# A nanobody against a PEP-utilising enzyme mobile domain

The target is a PEP-utilising enzyme mobile domain-containing protein from Alphaproteobacteria: MVKAKARLIRDPRTEALAPGEILVARNTDPGWIAVFSNASAIVVERGSLLSHSAIVAREMGIPCVVALKGALDWIRDGETIEVDGARGVVTRSDV

The starting binder is a nanobody: QVQLQESGGGLVQAGGSLRLSCAASGSIFRIIFMGWYRQAPGKEREFVAAIYSAGITEYADSVKGRFTISRDNAKNTVYLQMNSLKPEDTAVYYCAVFQRSGRFRLYWGQGTQVTVSS

The two are predicted to dock like this:
């Protein structure tokens, strides 16, 4: 389980994470590998436990939530969120 | 620090085969994956193949059935067997290593030229 700032990334060629941020994307592929080096967790709108995002997250030992439809609309860029990979749950921080 | 030594590139006729090798040396701790990327003139770098520490492999659609990635863990070396080569496979091929050494770090080789003539 990880709590950190979310970073919404649409284009991995021009966008990056600061160390420890949570990657939020529509999906990923192996061309995104450089973005992953700073990620503390991964949240994607698409994919399954067999997709690229889930495989990389498992190898890195970080939480991953896949198939969270509407994640890019629900999560605000820079917002603190909590990712529970075991439960497949993303929680936005309450004030 | 990690150094990547690539070899096996060259000129080959269409339909031919080449085998690329990449040996990783230096501060090797926990390799997450080893893989190959390529960049053709006028195009962006694209993924070719990867092999993860657990043995899972991934391939770009354009190379499935023709290319095979494998590794020798004792040598920290990854191989790319490229069969049925096409002119479209002409590119500089880059080795990549992603490891955990405190932080997660990505290393790139200098690249090896593969040229497929018709």
């Amino acid at each position: 389980m990880v709590k950190a700032k979310a970073r919404l990334i649409r284009d991995p060629r021009t966008e990056a994470l600061a160390p420890g941020e949570i990657l939020v994307a529509r999906n990923t592929d192996p061309g995104w590998i450089a973005v992953f080096s700073n990620a503390s967790a991964i949240v994607v709108e698409r994919g399954s436990l067999l997709s690229h995002s889930a495989i990389v997250a498992r190898e890195m030992g970080i939480p991953c939530v896949v198939a969270l439809k509407g994640a890019l609309d629900w999560i605000r860029d820079g917002e603190t969120i909590e990712v529970d990979g075991a439960r497949g749950v993303v929680t936005r921080s309450d004030v | 620090q990690v150094q990547l030594q690539e070899s096996g590139g060259g000129l080959v006729q269409a339909g031919g085969s080449l085998r690329l090798s990449c040996a990783a040396s230096g501060s090797i701790f926990r390799i997450i994956f080893m893989g190959w990327y390529r960049q053709a003139p006028g195009k962006e770098r694209e993924f070719v193949a990867a092999i993860y520490s657990a043995g899972i492999t991934e391939y770009a659609d354009s190379v499935k059935g023709r290319f095979t990635i494998s590794r020798d863990n004792a040598k920290n070396t990854v191989y790319l067997q490229m069969n049925s080569l096409k002119p479209e496979d002409t590119a500089v091929y880059y080795c990549a290593v992603f490891q955990r050494s405190g932080r997660f770090r990505l290393y790139w080789g200098q690249g090896t030229q593969v040229t497929v003539s018709s």

The site on the target includes a loop carrying Pro30, a helical stretch with Ile33, Ala34, Phe36 and Ser37, and a helix running from His52 to Met60, with Arg13 on another loop. Numbering is sequential along each chain and follows no antibody scheme.

All structures and outcomes here are computed, and no affinity is measured. Each variant is built on and compared with the baseline, the best design so far.

## The helical face

The binder's Tyr52 (CDR2) packs against target Ile55, Val56 and Glu59, and its Phe104 (CDR3) against Ser37 and Met60. Is predicted binding weaker or stronger with Tyr52→Glu and Phe104→Tyr?

Result: Much weaker, with no reliable pose. Glutamate may sit badly beside two hydrophobic residues and an acid, but the pair cannot be separated.

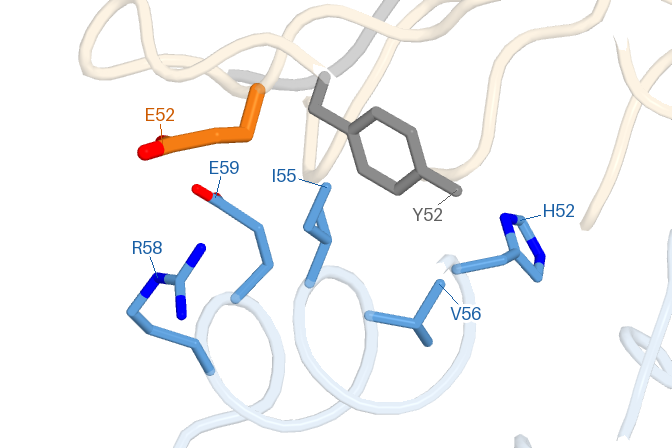
Tyr52→Glu near target Ile55, Val56 and Glu59, with the old side chain gray, the new one orange and target residues blue. Only one of the repeated predictions is pictured each time, with dashes for its possible hydrogen bonds; the description keeps to bonds found in a majority of the models.

The binder's Ser53 (CDR2) hydrogen-bonds to target Glu59. Would Ser53→Arg help or hurt the modelled interaction?

Result: Neither, really. Arginine only grazes Glu59 and forms no salt bridge. A new hydrogen bond from binder Arg103 to target Asn38 may offset the loss.

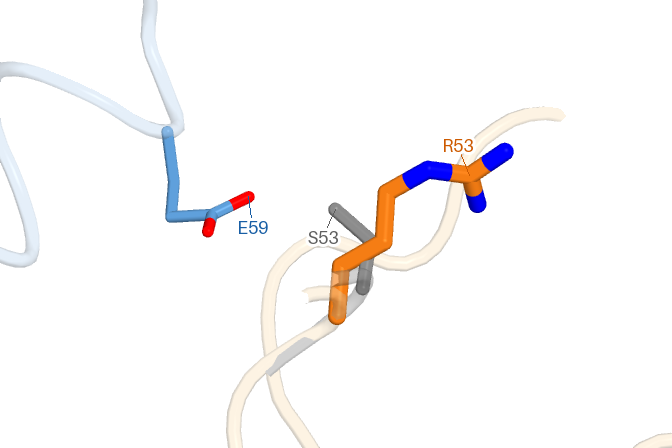
Ser53→Arg beside target Glu59.

The binder's Ile56 (CDR2) brushes target Ile55 and Arg58, while its Phe98 (CDR3) packs against Ile33, Phe36, Ser37 and Met60. Are Ile56→Leu and Phe98→Tyr together likely to hurt the interaction?

Result: Yes, the prediction is far worse, and no dependable pose emerges. Burying a hydroxyl in a largely nonpolar patch could be costly, though the leucine may also contribute.

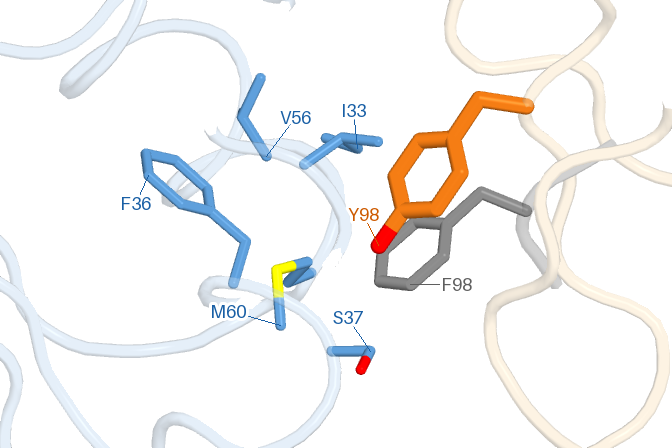
Phe98→Tyr among target Ile33, Phe36, Ser37 and Met60.

Does Phe98→Val alone, replacing the ring that touches those four target residues, improve, impair or maintain predicted binding?

Result: It likely maintains it. Valine keeps target Ile33 and Ser37 but loses Phe36 and Met60. Other contacts may compensate: binder Trp108 reaches Ile33, and Phe104 trades Ser37 for Ile62.

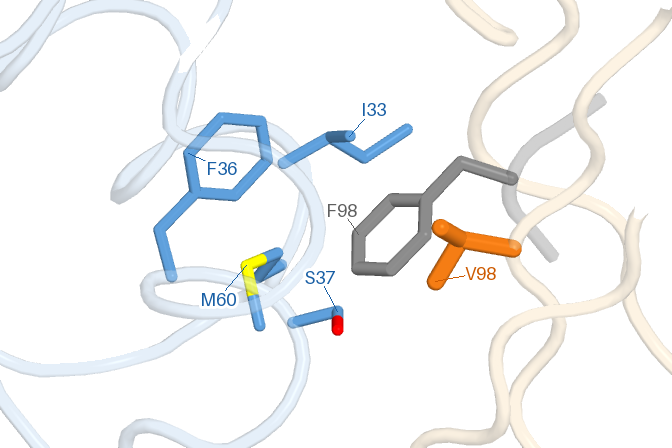
Phe98→Val with target Ile33, Phe36, Ser37 and Met60.

The binder's Ile32 (CDR1) rests against target Glu59 and Met60. What does Ile32→Trp do to predicted affinity?

Result: It lowers it sharply, and the model cannot place the binder with confidence. The indole is probably too bulky for this spot.

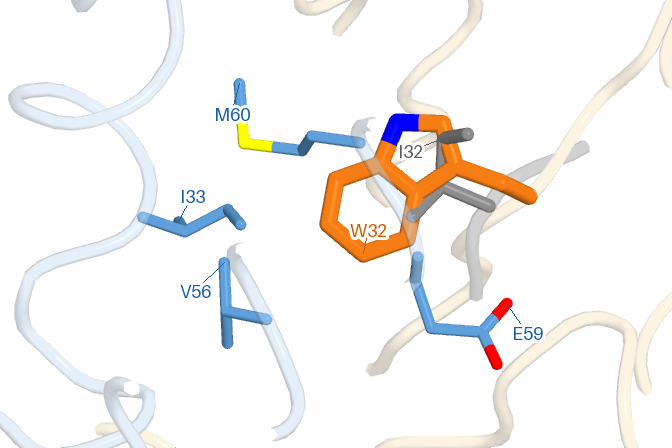
Ile32→Trp near target Glu59 and Met60.

Does Ile32→Leu, at the same contact with target Glu59 and Met60, compromise predicted binding?

Result: Yes, it does. Leucine still touches both, but binder Phe98 loses target Phe36. Since the two side chains are isomers, shape seems to matter here as well as size.

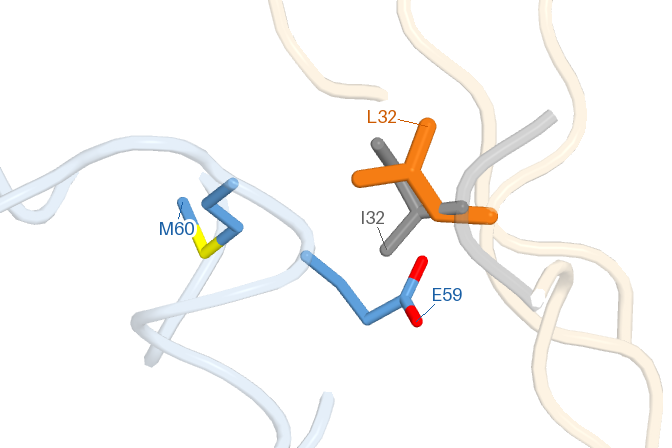
Ile32→Leu against target Glu59 and Met60.

The binder's Phe104 lies on target Ser37 and Met60. Is the binder predicted to be weaker or stronger with Phe104→Leu?

Result: Far weaker, with no trustworthy pose. Leucine is hydrophobic too, so the ring's size or flat face is probably what suits this surface.

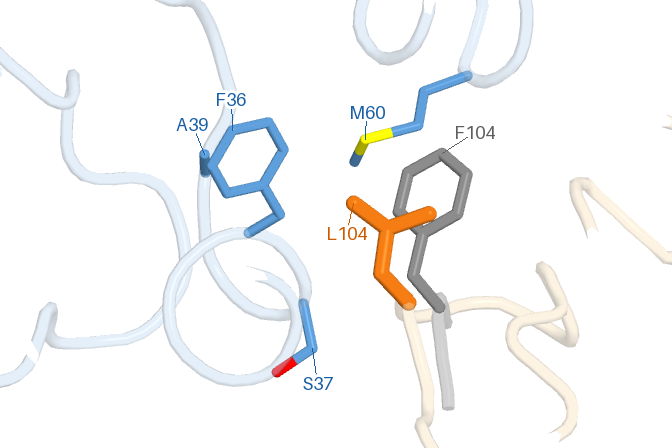
Phe104→Leu, laid onto the earlier design's pose, near target Ser37 and Met60.

Would Phe98→Ala, where the binder's ring meets target Ile33, Phe36, Ser37 and Met60, help or hurt the modelled interaction?

Result: It hurts greatly, leaving the pose uncertain. Valine is tolerated here, so a ring is not essential, but a lone methyl probably leaves too much space unfilled.

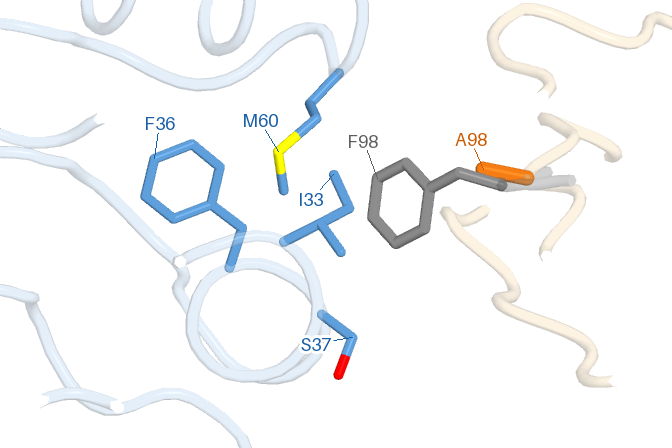
Phe98→Ala with target Ile33, Phe36, Ser37 and Met60.

## CDR2 and the His52–Glu59 helix

The binder's Ala54 (CDR2) makes only glancing contact with target Glu59. Is Ala54→Ser likely to hurt the interaction?

Result: No, it is predicted to help, and this variant becomes the baseline. Serine hydrogen-bonds to Glu59, although binder Tyr37 stops packing on target Pro30. The hydroxyl plausibly gives the carboxylate a partner while adding little bulk.

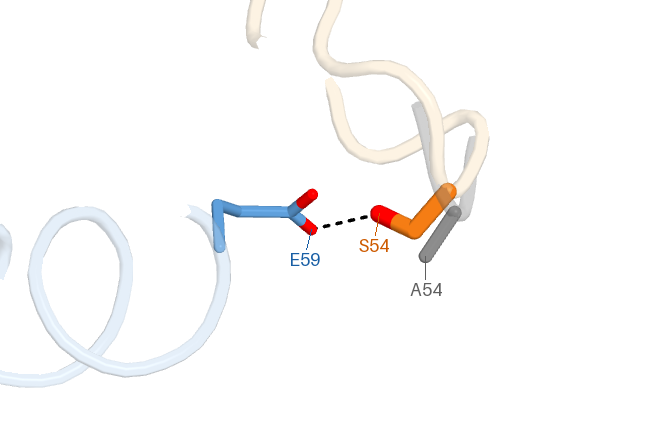
Ala54→Ser beside target Glu59.

The binder's Glu58 (CDR2), hydrogen-bonded to target His52 in the starting design, now only skims Pro30, His52 and Ile55. Does Glu58→Phe improve, impair or maintain predicted binding?

Result: It likely improves it, and Phe58 joins Ser54 in the baseline. The ring packs against all three residues. Binder Tyr52 gains packing and a hydrogen bond with target His52, and the Ser54 backbone bonds to Glu59. A nonpolar ring seems to cover this patch better than a carboxylate.

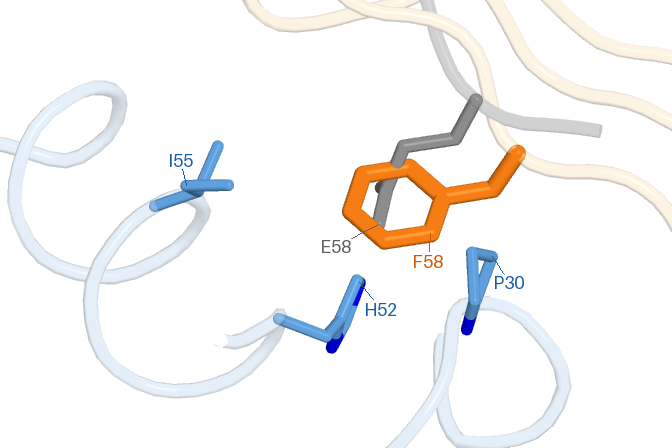
Glu58→Phe with target Pro30, His52 and Ile55.

## Around Glu59 and Met60

The binder's Ile32 still packs against target Glu59 and Met60. What does Ile32→Lys do to predicted affinity?

Result: It lowers it. Lysine touches Glu59 without a salt bridge and loses Met60. Binder Arg100 loses its hydrogen bond to the Met60 backbone, and Phe104 loses Ser37 and Ile62. As with leucine and tryptophan, isoleucine's compact, branched shape seems hard to replace.

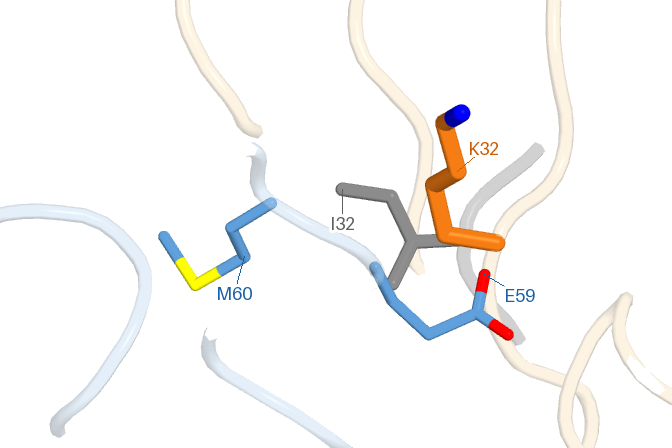
Ile32→Lys near target Glu59 and Met60.

The binder's Ser53 bonds to target Glu59, and its Phe98 covers Ile33, Phe36, Ser37 and Met60. Do Ser53→Asn and Phe98→Val together compromise predicted binding?

Result: No, they roughly match the baseline, which stays. Asparagine hardly reaches Glu59, valine keeps only Ile33 and Ser37, and binder Arg100 and Phe104 shed contacts. Binder Trp108 again picks up target Ile33, perhaps compensating.

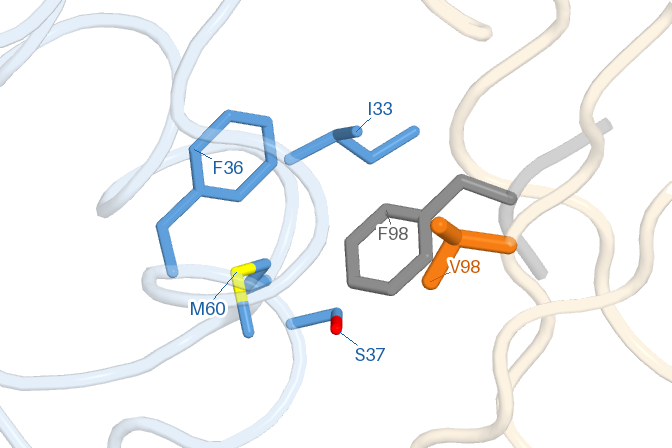
Phe98→Val with target Ile33, Phe36, Ser37 and Met60.

The binder's Arg30 (CDR1) hydrogen-bonds to the backbone of target Glu59. Is predicted binding weaker or stronger with Arg30→Lys?

Result: Neither, so Arg30 stays. Lysine only brushes Glu59, and binder Phe104 loses target Ile62. Both lost contacts appear dispensable.

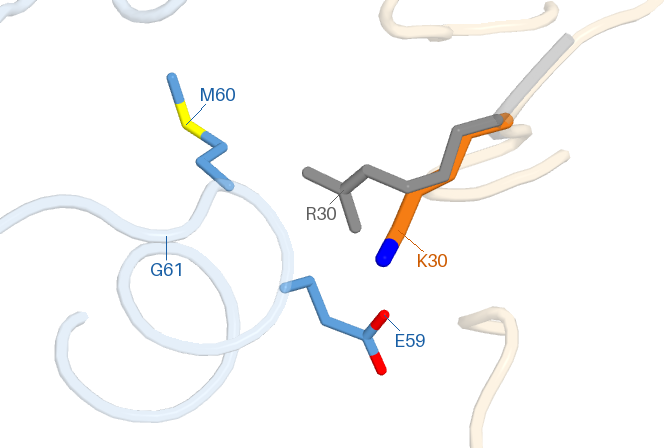
Arg30→Lys near target Glu59, Met60 and Gly61.

The binder's Phe58 covers target Pro30, His52 and Ile55, and its Phe104 touches Ser37, Met60 and Ile62. Would Phe58→Asp with Phe104→Tyr help or hurt the modelled interaction?

Result: They hurt it badly. Aspartate keeps only Pro30. Tyrosine packs on Met60 and bonds to its backbone but loses Ser37 and Ile62, and binder Ile32 also loses Met60. Reduced nonpolar packing is a likely cause, though neither change is isolated.

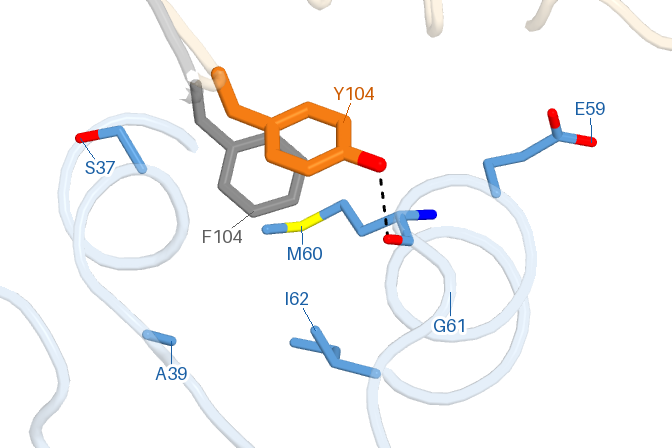
Phe104→Tyr near target Ser37, Met60 and Ile62.

## The Pro30–Ala34 stretch

The binder's Phe33 (CDR1) packs against target Ile33, and its Ser54 bonds to Glu59 through both side chain and backbone. Are Phe33→Tyr and Ser54→Asn likely to hurt the interaction?

Result: Yes, the predicted loss is large. Tyrosine keeps Ile33, packs on target Pro30 and bonds to its backbone, and binder Arg30 gains a salt bridge with Glu59. However, asparagine loses both serine bonds, and binder Tyr37, Tyr52 and Arg100 each lose a contact. These losses may outweigh the gains, but either change could be responsible.

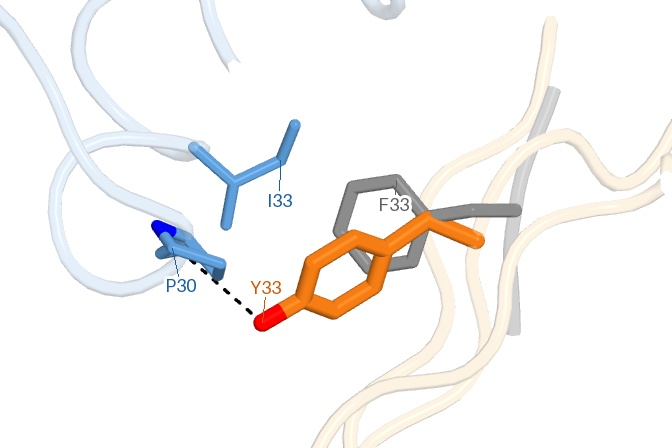
Phe33→Tyr with target Pro30 and Ile33.

In CDR3, the binder's Gln99 has no lasting target contact, while Leu106 packs against target Ile33 and Ala34. Do Gln99→Leu and Leu106→Asn improve, impair or maintain predicted binding?

Result: They likely improve it, and both enter the baseline. Leu99 makes no stable contact either, and Asn106 keeps only Ile33. Binder Phe33 gains target Pro30 and Trp108 gains Ile33, while Ser54, Arg100 and Phe104 each lose a contact. The contacts do not clearly explain the gain, and neither change can be credited alone.

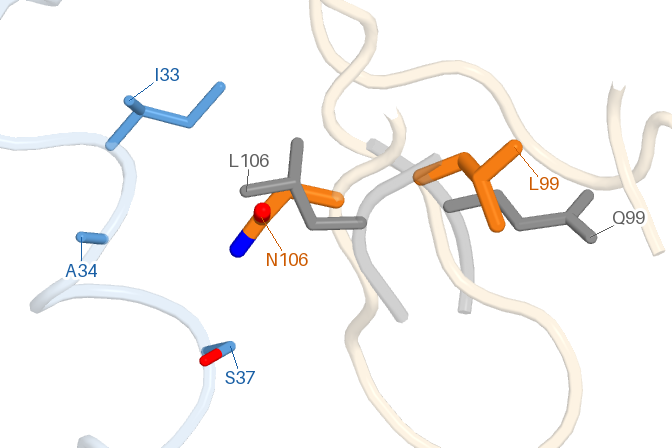
Leu106→Asn and Gln99→Leu with target Ile33, Ala34 and Ser37.

## The whole interface

The best design carries Ala54→Ser, Glu58→Phe, Gln99→Leu and Leu106→Asn. It is predicted to bind far better than the start, with a confidently modelled interface.

Its sequence is: QVQLQESGGGLVQAGGSLRLSCAASGSIFRIIFMGWYRQAPGKEREFVAAIYSSGITFYADSVKGRFTISRDNAKNTVYLQMNSLKPEDTAVYYCAVFLRSGRFRNYWGQGTQVTVSS

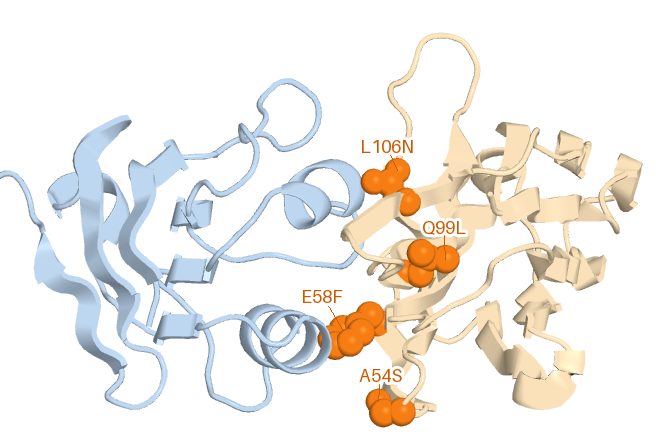
The final complex, with the target pale blue, the binder pale orange and side chains that differ from the start as orange spheres.

The predictions favor broad nonpolar and aromatic cover of this site. On the binder, that means phenylalanine at 58 over target Pro30, His52 and Ile55, phenylalanine at 104 against Ser37 and Met60, and isoleucine at 32 beside Glu59. Position 98 wants hydrophobic bulk against target Ile33, from phenylalanine or valine.

The binder's Tyr52 spans the target's His52–Glu59 helix and its Phe33 meets Pro30 and Ile33, though neither is varied alone. From the framework, Tyr37 and Phe47 hold target Pro30, Trp108 touches Ile33, and Glu44 forms a salt bridge with Arg13, all untested.

Serine is favored over alanine at binder position 54, although its bond to Glu59 is not evident in the final model. Leu99 and Asn106 are favored as a pair, and positions 30 and 53 tolerate the polar replacements tried.

The predictions argue against tryptophan, leucine or lysine at 32, alanine at 98 and leucine at 104. Acids at 52 or 58 and Phe→Tyr changes at 33, 98 or 104 also call for caution, though much of that evidence comes from paired changes.